# Nanobody substitutions against a Vibrio winged helix-turn-helix domain-containing protein

Target sequence: MSKVTQAKQVIEHVAKYGSINSIEAIRHYGITRLSAVVYSLKNTQHALKEGTRDGKFTVYVPDFDARLGALKAAQEVELRDAKTGADAARISAHYTALFMKVHQQMK

Starting nanobody, numbered sequentially along the chain: QVQLVESGGGLVQAGGSLRLSCAASGIDISDYFMAWYRQDPGKQRALVARIGLYGSTYYDDSVKGRFTISRDNAKNTVHLQMNSLKPEDTAVYYCNAAIGTFDNEYWGQGTQVTVSS

The predicted pose of the binder on its target:
């Protein structure tokens, strides 16, 4: 089973329900190593962190500070590599949309 | 676990072409800068080409116009098209996935490229 598919399943689950734990990951997606998937999202725009525990199970929730930091760092590199002002504007528009999406999720 | 697996290296005569491929698992490369590095014996790995999330590209001056980096996010692969190869392009080439701060990097095991005269 593809690890890319598992990461997408976790991202979509958290976007829809706000969190994920290992029981949900197994039951819904067959993911037996949720912490490995969470680690692969570290410092990306989909970063997760440990939230308030639900009994004995770790719950993972969005890490908004890490998501914003990852987007800012990535934008800076892409703008540095941009060839023209038009490319820079297009890149900035993509990142502006992503920042707005993260800020909406914080509500 | 994250794996980056390179392929497409080998022996080629000067003036020839190779296409390196990097297949990623355990990450979604759409979230990462993808890059190719080379390593000469006794030296640190050197950046050859980088491709950003939204179309930015960087090439070392020595390969501009000859090499092209591309990504296929749907297949989770990255490629390096190497044209007009020279003997000085001989090296081990590594696939790299990183975010902009490079705090979270992944490396492949490398593929040998050898260009003969």
């Amino acid at each position: 089973m593809s690890k890319v598919t598992q990461a997408k399943q976790v991202i979509e689950h958290v976007a829809k329900y706000g969190s994920i734990n290992s029981i949900e990951a197994i039951r819904h997606y067959g993911i037996t190593r949720l912490s490995a998937v969470v680690y692969s999202l570290k410092n990306t725009q989909h970063a997760l962190k440990e939230g308030t525990r639900d009994g004995k199970f770790t719950v993972y929730v969005p890490d908004f500070d890490a998501r914003l930091g990852a987007l800012k760092a990535a934008q800076e590199v892409e703008l540095r590599d941009a060839k023209t002002g038009a490319d820079a504007a297009r890149i900035s528009a993509h990142y502006t949309a992503l920042f707005m999406k993260v800020h909406q999720q914080m509500k | 676990q994250v794996q980056l697996v390179e392929s497409g290296g080998g022996l080629v005569q000067a003036g020839g072409s190779l296409r390196l491929s990097c297949a990623a698992s355990g990450i979604d490369i759409s979230d990462y800068f993808m890059a190719w590095y080379r390593q000469d014996p006794g030296k640190q790995r050197a950046l050859v080409a980088r491709i950003g999330l939204y179309g930015s590209t960087y090439y070392d001056d020595s390969v501009k116009g000859r090499f092209t980096i591309s990504r296929d996010n749907a297949k989770n692969t990255v490629h390096l098209q190497m044209n007009s190869l020279k003997p000085e392009d001989t090296a081990v080439y590594y696939c790299n996935a990183a975010i902009g701060t490079f705090d979270n990097e992944y490396w492949g095991q490398g593929t040998q490229v050898t260009v003969s005269s």

All structures and binding outcomes described here are computed predictions, and none has been measured.

## T57Y and N104Y

Combining T57Y in CDR2 with N104Y in CDR3 left predicted binding essentially unchanged, so the starting design remained the incumbent. Tyr57 rested against target Lys83 but lacked threonine's hydrogen bonds to it. Tyr104 exchanged a hydrogen bond to the target's Lys42 backbone for one to Asn43. Gains and losses may have cancelled.

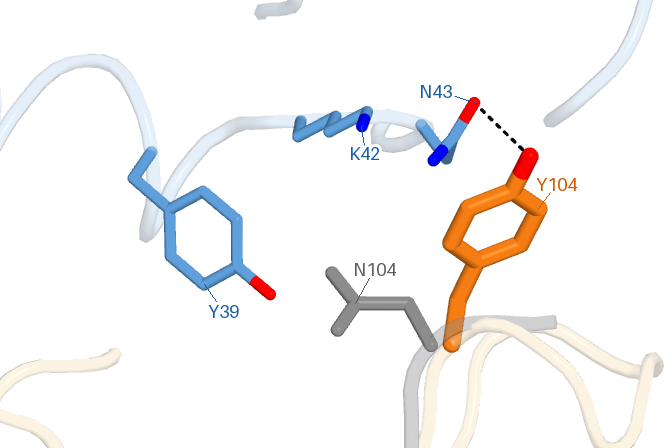
N104Y beside target Tyr39, Lys42 and Asn43, with the old side chain gray, the new one orange and target residues blue. Here and below, any dashes link polar atoms that lie close in one sampled model; the discussion ignores those that don't recur across predictions.

## I27L and G52N

The variant carrying I27L in CDR1 and G52N in CDR2 was strongly disfavored by the calculation. Ile27 had only grazed target Val4 and Ser40, and Gly52 had only grazed Glu78. The new residues could not be placed reliably, leaving the cause unresolved.

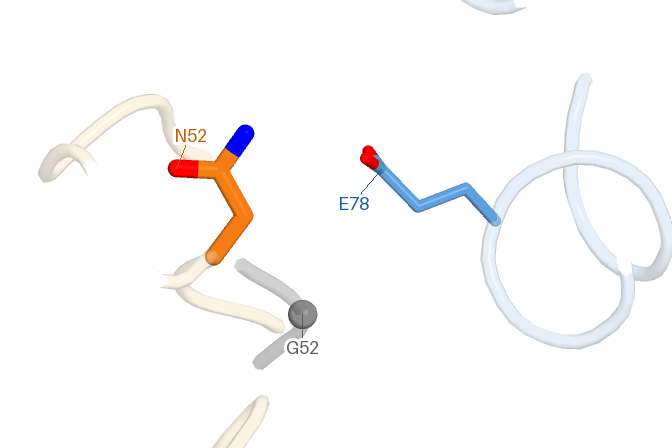
G52N near target Glu78.

## G26F and G100A

With G26F in CDR1 and G100A in CDR3, the nanobody was predicted to bind more tightly and became the incumbent. Both glycines had made little contact. Phe26 lay against target Ala36, Val37 and Ser40 and formed a main-chain hydrogen bond with Ala7, while Ala100 met target Ala73 and Ala74. Either substitution could have helped by covering nonpolar surface.

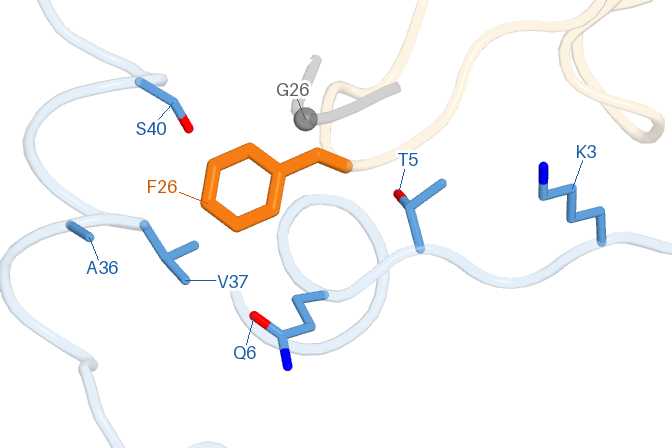
G26F among target Lys3, Ala36, Val37 and Ser40.

## Y54L

Y54L in CDR2 sharply reduced predicted binding. Tyr54 had hydrogen-bonded to target Gln45 and leaned on Tyr95 and Leu98. Leucine kept the backbone hydrogen bonds to target Glu78 and Arg90 and settled against Glu78, Ile91, His94 and Tyr95. It lost Gln45 and Leu98, and binder Ser56 lost its backbone hydrogen bond to Glu78, which suggests a disturbed loop.

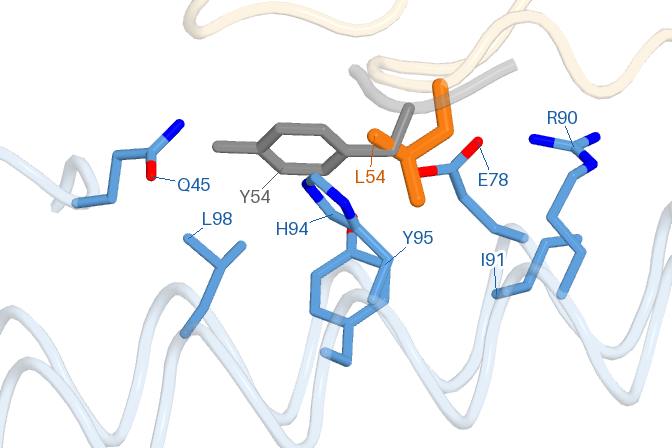
Y54L with target Gln45, Glu78, Ile91, His94, Tyr95 and Leu98.

## Y54I and D103Q

Pairing Y54I with D103Q in CDR3 gave a better predicted binder and a new incumbent. Ile54 nestled against target Ile91, His94 and Tyr95, and Gln103 reached target Asn43, whereas aspartate had had no stable partner. Like leucine, isoleucine gave up Gln45 and Leu98, so those losses alone seem insufficient to explain the leucine result. Here Ser56 kept its backbone bond, perhaps because β-branching suited the loop, although Gln103 could equally account for the gain.

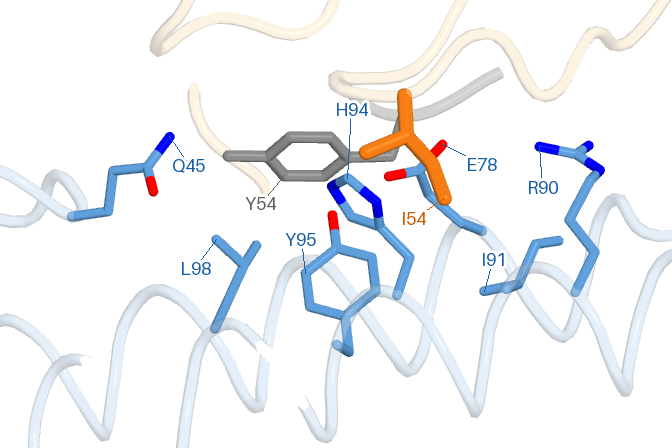
Y54I with target Glu78, Arg90, Ile91, His94 and Tyr95.

## D31K and G55F

Substituting D31K in CDR1 and G55F in CDR2 produced a much poorer predicted binder. Lys31 still touched target His46 but lost aspartate's hydrogen bonds to Gln45 and His46, plausibly because lysine's amine cannot accept them as a carboxylate does. Phe55 found target Asp87, Arg90 and Ile91, though replacing a loop glycine can strain the backbone. Either substitution could have been responsible.

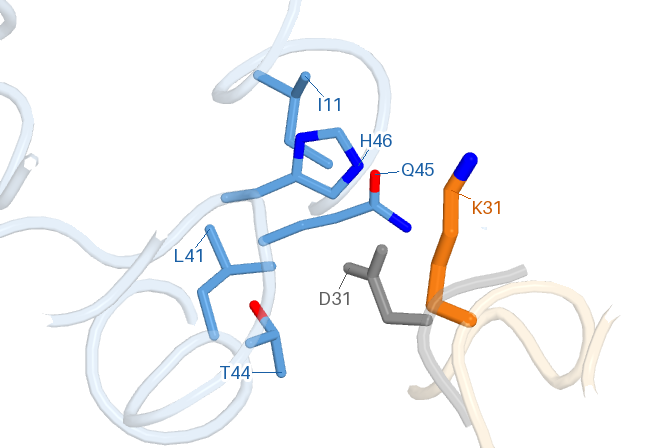
D31K near target Thr44, Gln45 and His46.

## A100G and T101S

Trimming CDR3 with A100G and T101S greatly reduced predicted binding. Gly100 gave up alanine's close fit against target Ala73, and Ser101, like threonine, merely brushed that residue. The result was consistent with a useful methyl group at position 100, without separating it from the effect of T101S.

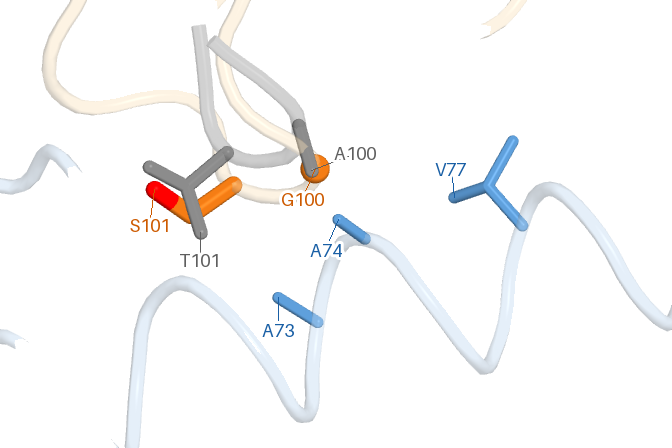
A100G and T101S facing target Ala73, Ala74 and Val77.

## T101R

The T101R variant was predicted to bind more weakly. Arginine made fuller contact with target Ala73 but gained no salt bridge, and the distant binder Phe26 lost its hold on target Ala7, Ala36 and Val37. A long, charged side chain may have fitted poorly here, but the local contacts gave no clear explanation.

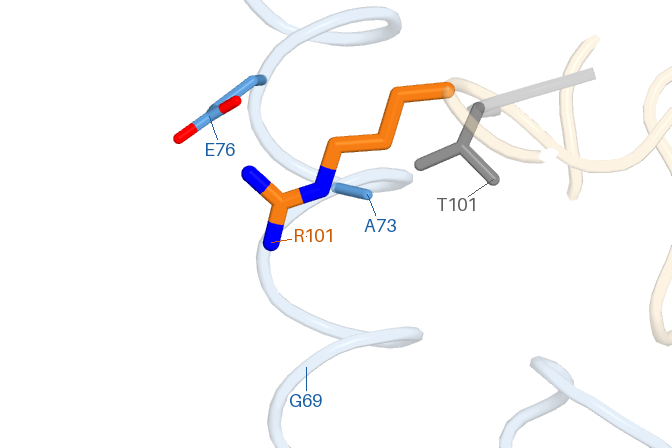
T101R beside target Gly69, Ala73 and Glu76.

## I99E

Predicted binding was about the same after I99E in CDR3, and the incumbent stayed. Glutamate preserved isoleucine's contact with target Asn43 and added a hydrogen bond to it, while binder Asn104 lost its bond to the target's Lys42 backbone. This polar patch apparently accommodated either kind of side chain.

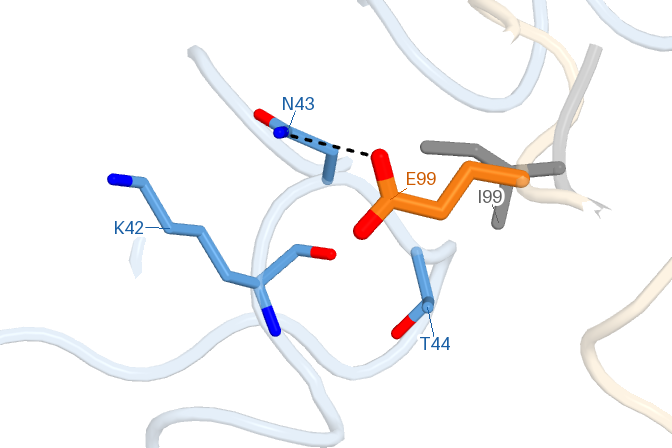
I99E near target Lys42, Asn43 and Thr44.

## D28M

D28M in CDR1 improved predicted binding, and this variant took over as the incumbent. Asp28 had formed a salt bridge with target Lys8, whereas methionine lay across Ala7, Lys8 and Ile11. Covering that largely nonpolar helix surface was probably worth more than the charge pair. Binder Phe26 shifted toward target Lys3 and lost Ala7 and Val37, so those earlier contacts appeared dispensable.

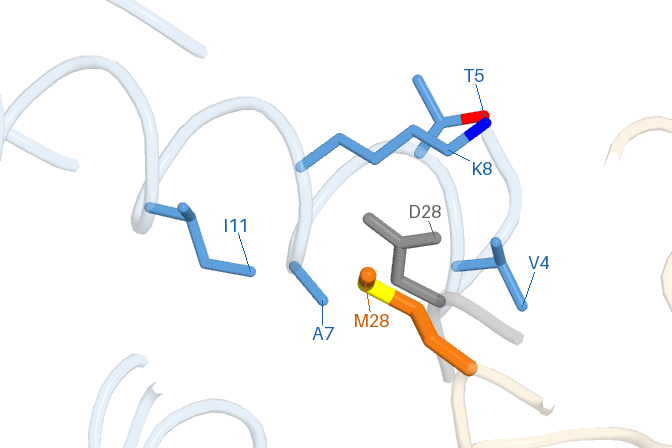
D28M against target Ala7, Lys8 and Ile11.

## D31E and T57V

The calculation strongly disfavored D31E combined with T57V. The longer Glu31 kept a hydrogen bond to target His46 but not to Gln45. Val57, similar in shape to threonine but without its hydroxyl, lost the hydrogen bonds to target Lys83. Since Tyr57 had shed those bonds in a variant with no net penalty, suspicion fell somewhat more on position 31.

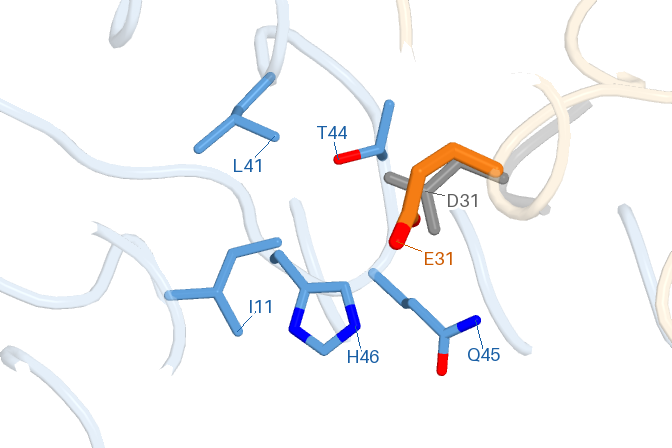
D31E beside target Thr44, Gln45 and His46.

## G52D

With G52D alone, the nanobody was predicted to bind far more weakly. Where glycine had left room, aspartate pressed against target Glu78 and brought negative charge close to both Glu78 and Asp81. Binder Leu53 and Ile54 lost their backbone hydrogen bonds to Glu78. Crowding probably displaced the glutamate from the loop, with repulsion adding to the cost.

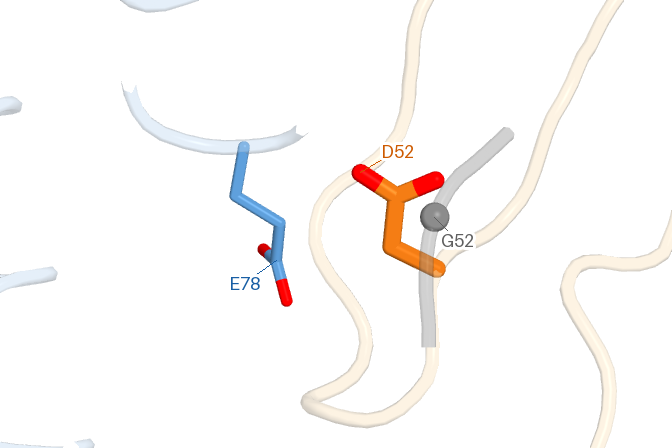
G52D next to target Glu78.

## L53I and T101V

Predicted binding dropped steeply with L53I in CDR2 and T101V in CDR3. Leu53 had rested on target Ala74 and hydrogen-bonded to Glu78 through its backbone, and isoleucine maintained neither interaction. Val101 stayed as peripheral to target Ala73 as threonine had been. The visible damage was at position 53, although the valine may also have contributed.

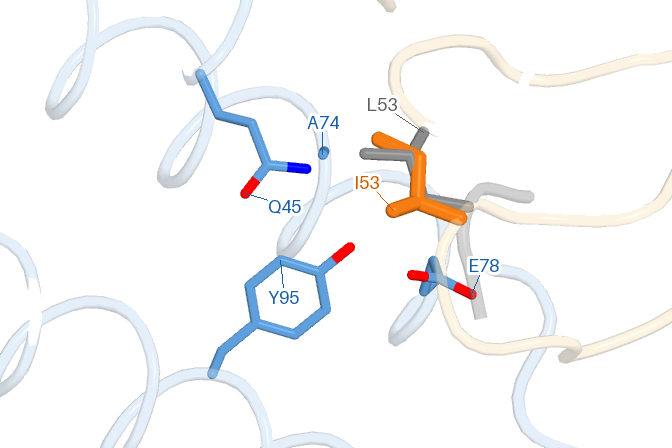
L53I among target Gln45, Ala74, Glu78 and Tyr95.

## S56N and A100L

Together, S56N in CDR2 and A100L made a far poorer predicted binder. Asn56 kept its backbone bond to target Glu78, but its side chain bonded to that residue's main chain, unlike serine's, and extended to Ile91. Leu100 left target Ala73 for Val77, and binder Gln103 lost contact with Asn43. Either replacement may have been too large for its site.

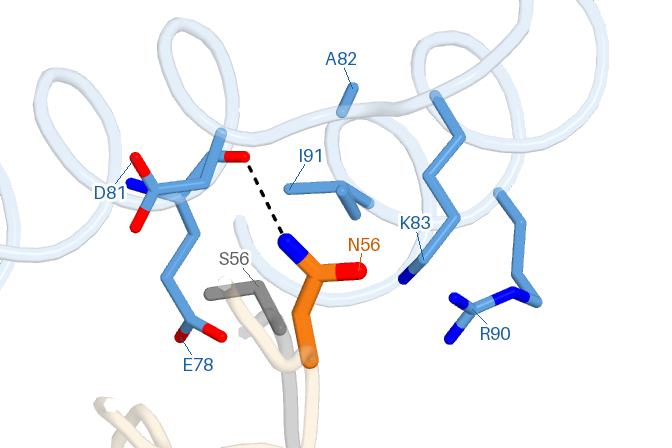
S56N with target Glu78, Asp81, Arg90 and Ile91.

## G52I and A100V

G52I with A100V was also predicted to bind much more weakly. Ile52 contacted target Glu78, which lost its hydrogen bonds to binder Ile54 and Ser56. Because isoleucine is uncharged, this suggested that bulk at position 52 was enough to disrupt the network. Val100, like leucine, traded target Ala73 for Val77 and may have added to the loss.

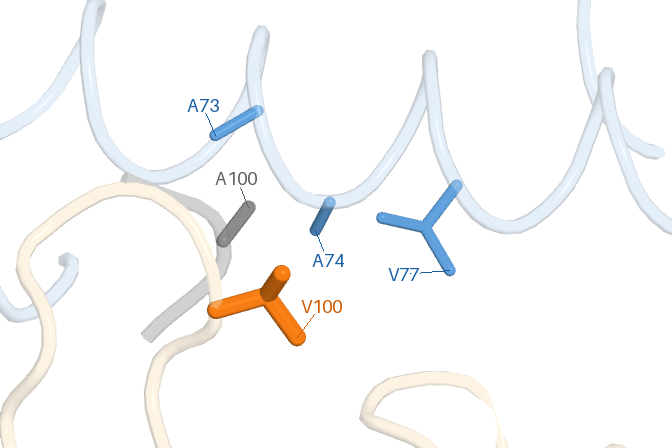
A100V facing target Ala73, Ala74 and Val77.

## I54F and Q103D

The combination of I54F and Q103D reduced predicted binding. Phe54 retained the backbone bonds to target Glu78 and Arg90 and the contacts with His94 and Tyr95, but swapped Ile91 for Leu98. Asp103 again had no stable partner, and neighboring Asn104 lost its hydrogen bonds to target Lys42 and Asn43. This supported keeping Ile54 with Gln103, without showing which mattered more.

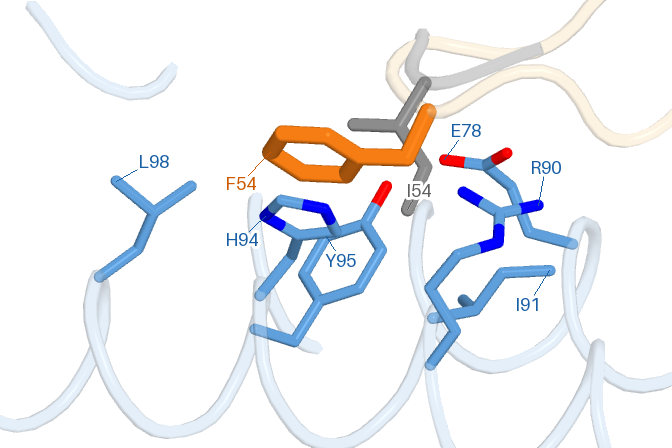
I54F with target Ile91, His94, Tyr95 and Leu98.

## S56Y and I99Y

Introducing S56Y and I99Y was heavily disfavored by the calculation. Tyr56 abandoned target Glu78 for Asp87, Ile91 and a hydrogen bond to Arg90. Tyr99 spread from target Asn43 to Thr44, Ala70 and Ala74. The broader contact may have failed to repay serine's lost bonds to Glu78, though neither tyrosine was tested alone.

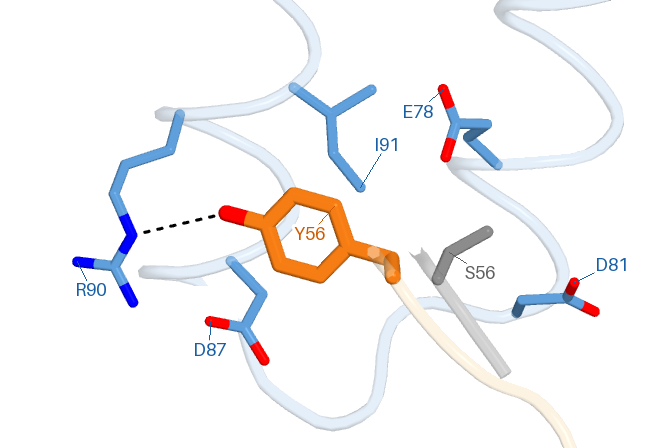
S56Y near target Glu78, Asp87, Arg90 and Ile91.

## The resulting design

The best design carried G26F, D28M, Y54I, G100A and D103Q. It was predicted to bind far more tightly than the starting nanobody, with a confidently modelled interface.

Final sequence: QVQLVESGGGLVQAGGSLRLSCAASFIMISDYFMAWYRQDPGKQRALVARIGLIGSTYYDDSVKGRFTISRDNAKNTVHLQMNSLKPEDTAVYYCNAAIATFQNEYWGQGTQVTVSS

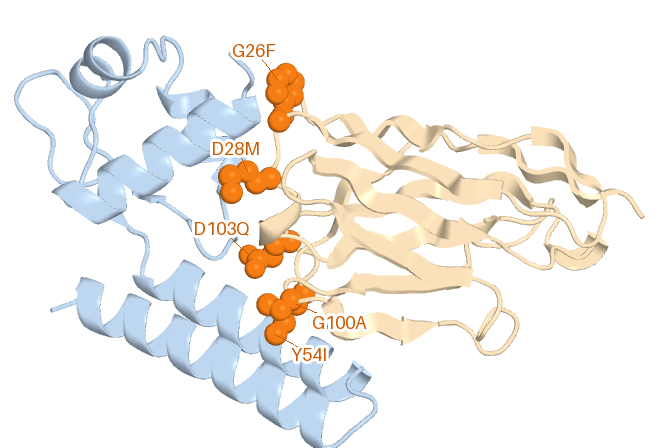
The final complex, with the target pale blue, the binder pale orange and side chains that differ from the start as orange spheres.

## What the predictions favor

The predictions favor a CDR2 loop that cradles target Glu78 with hydrogen bonds from the backbones of Leu53, Ile54 and Ser56 and from the serine hydroxyl. Gly52 appears to provide the necessary room. Around this center, binder Phe33 covers target Ala74, Val77 and Glu78, and Arg50 pairs with target Asp81, though neither was varied. Binder Asp31 is the preferred partner for target Gln45 and His46.

Nonpolar side chains are favored where their shape fits: Met28 over target Ala7, Lys8 and Ile11, Ile54 against Ile91, His94 and Tyr95, and a small Ala100 against Ala73. Phe26 near target Lys3 and the neutral, polar Gln103 at Asn43 belong to the favored set too, but of the retained substitutions only D28M was tested alone. Positions 57, 99 and 104 appear to allow some variation.

The clearest things to avoid are a side chain at position 52, especially an acidic one, leucine at 54 and arginine at 101. Paired substitutions also argue, less directly, against replacing Asp31, Leu53 or Gly55 and against enlarging Ser56 or Ala100. Added contact was consistently disfavored when it came at the cost of disrupting the hydrogen-bond network around target Glu78.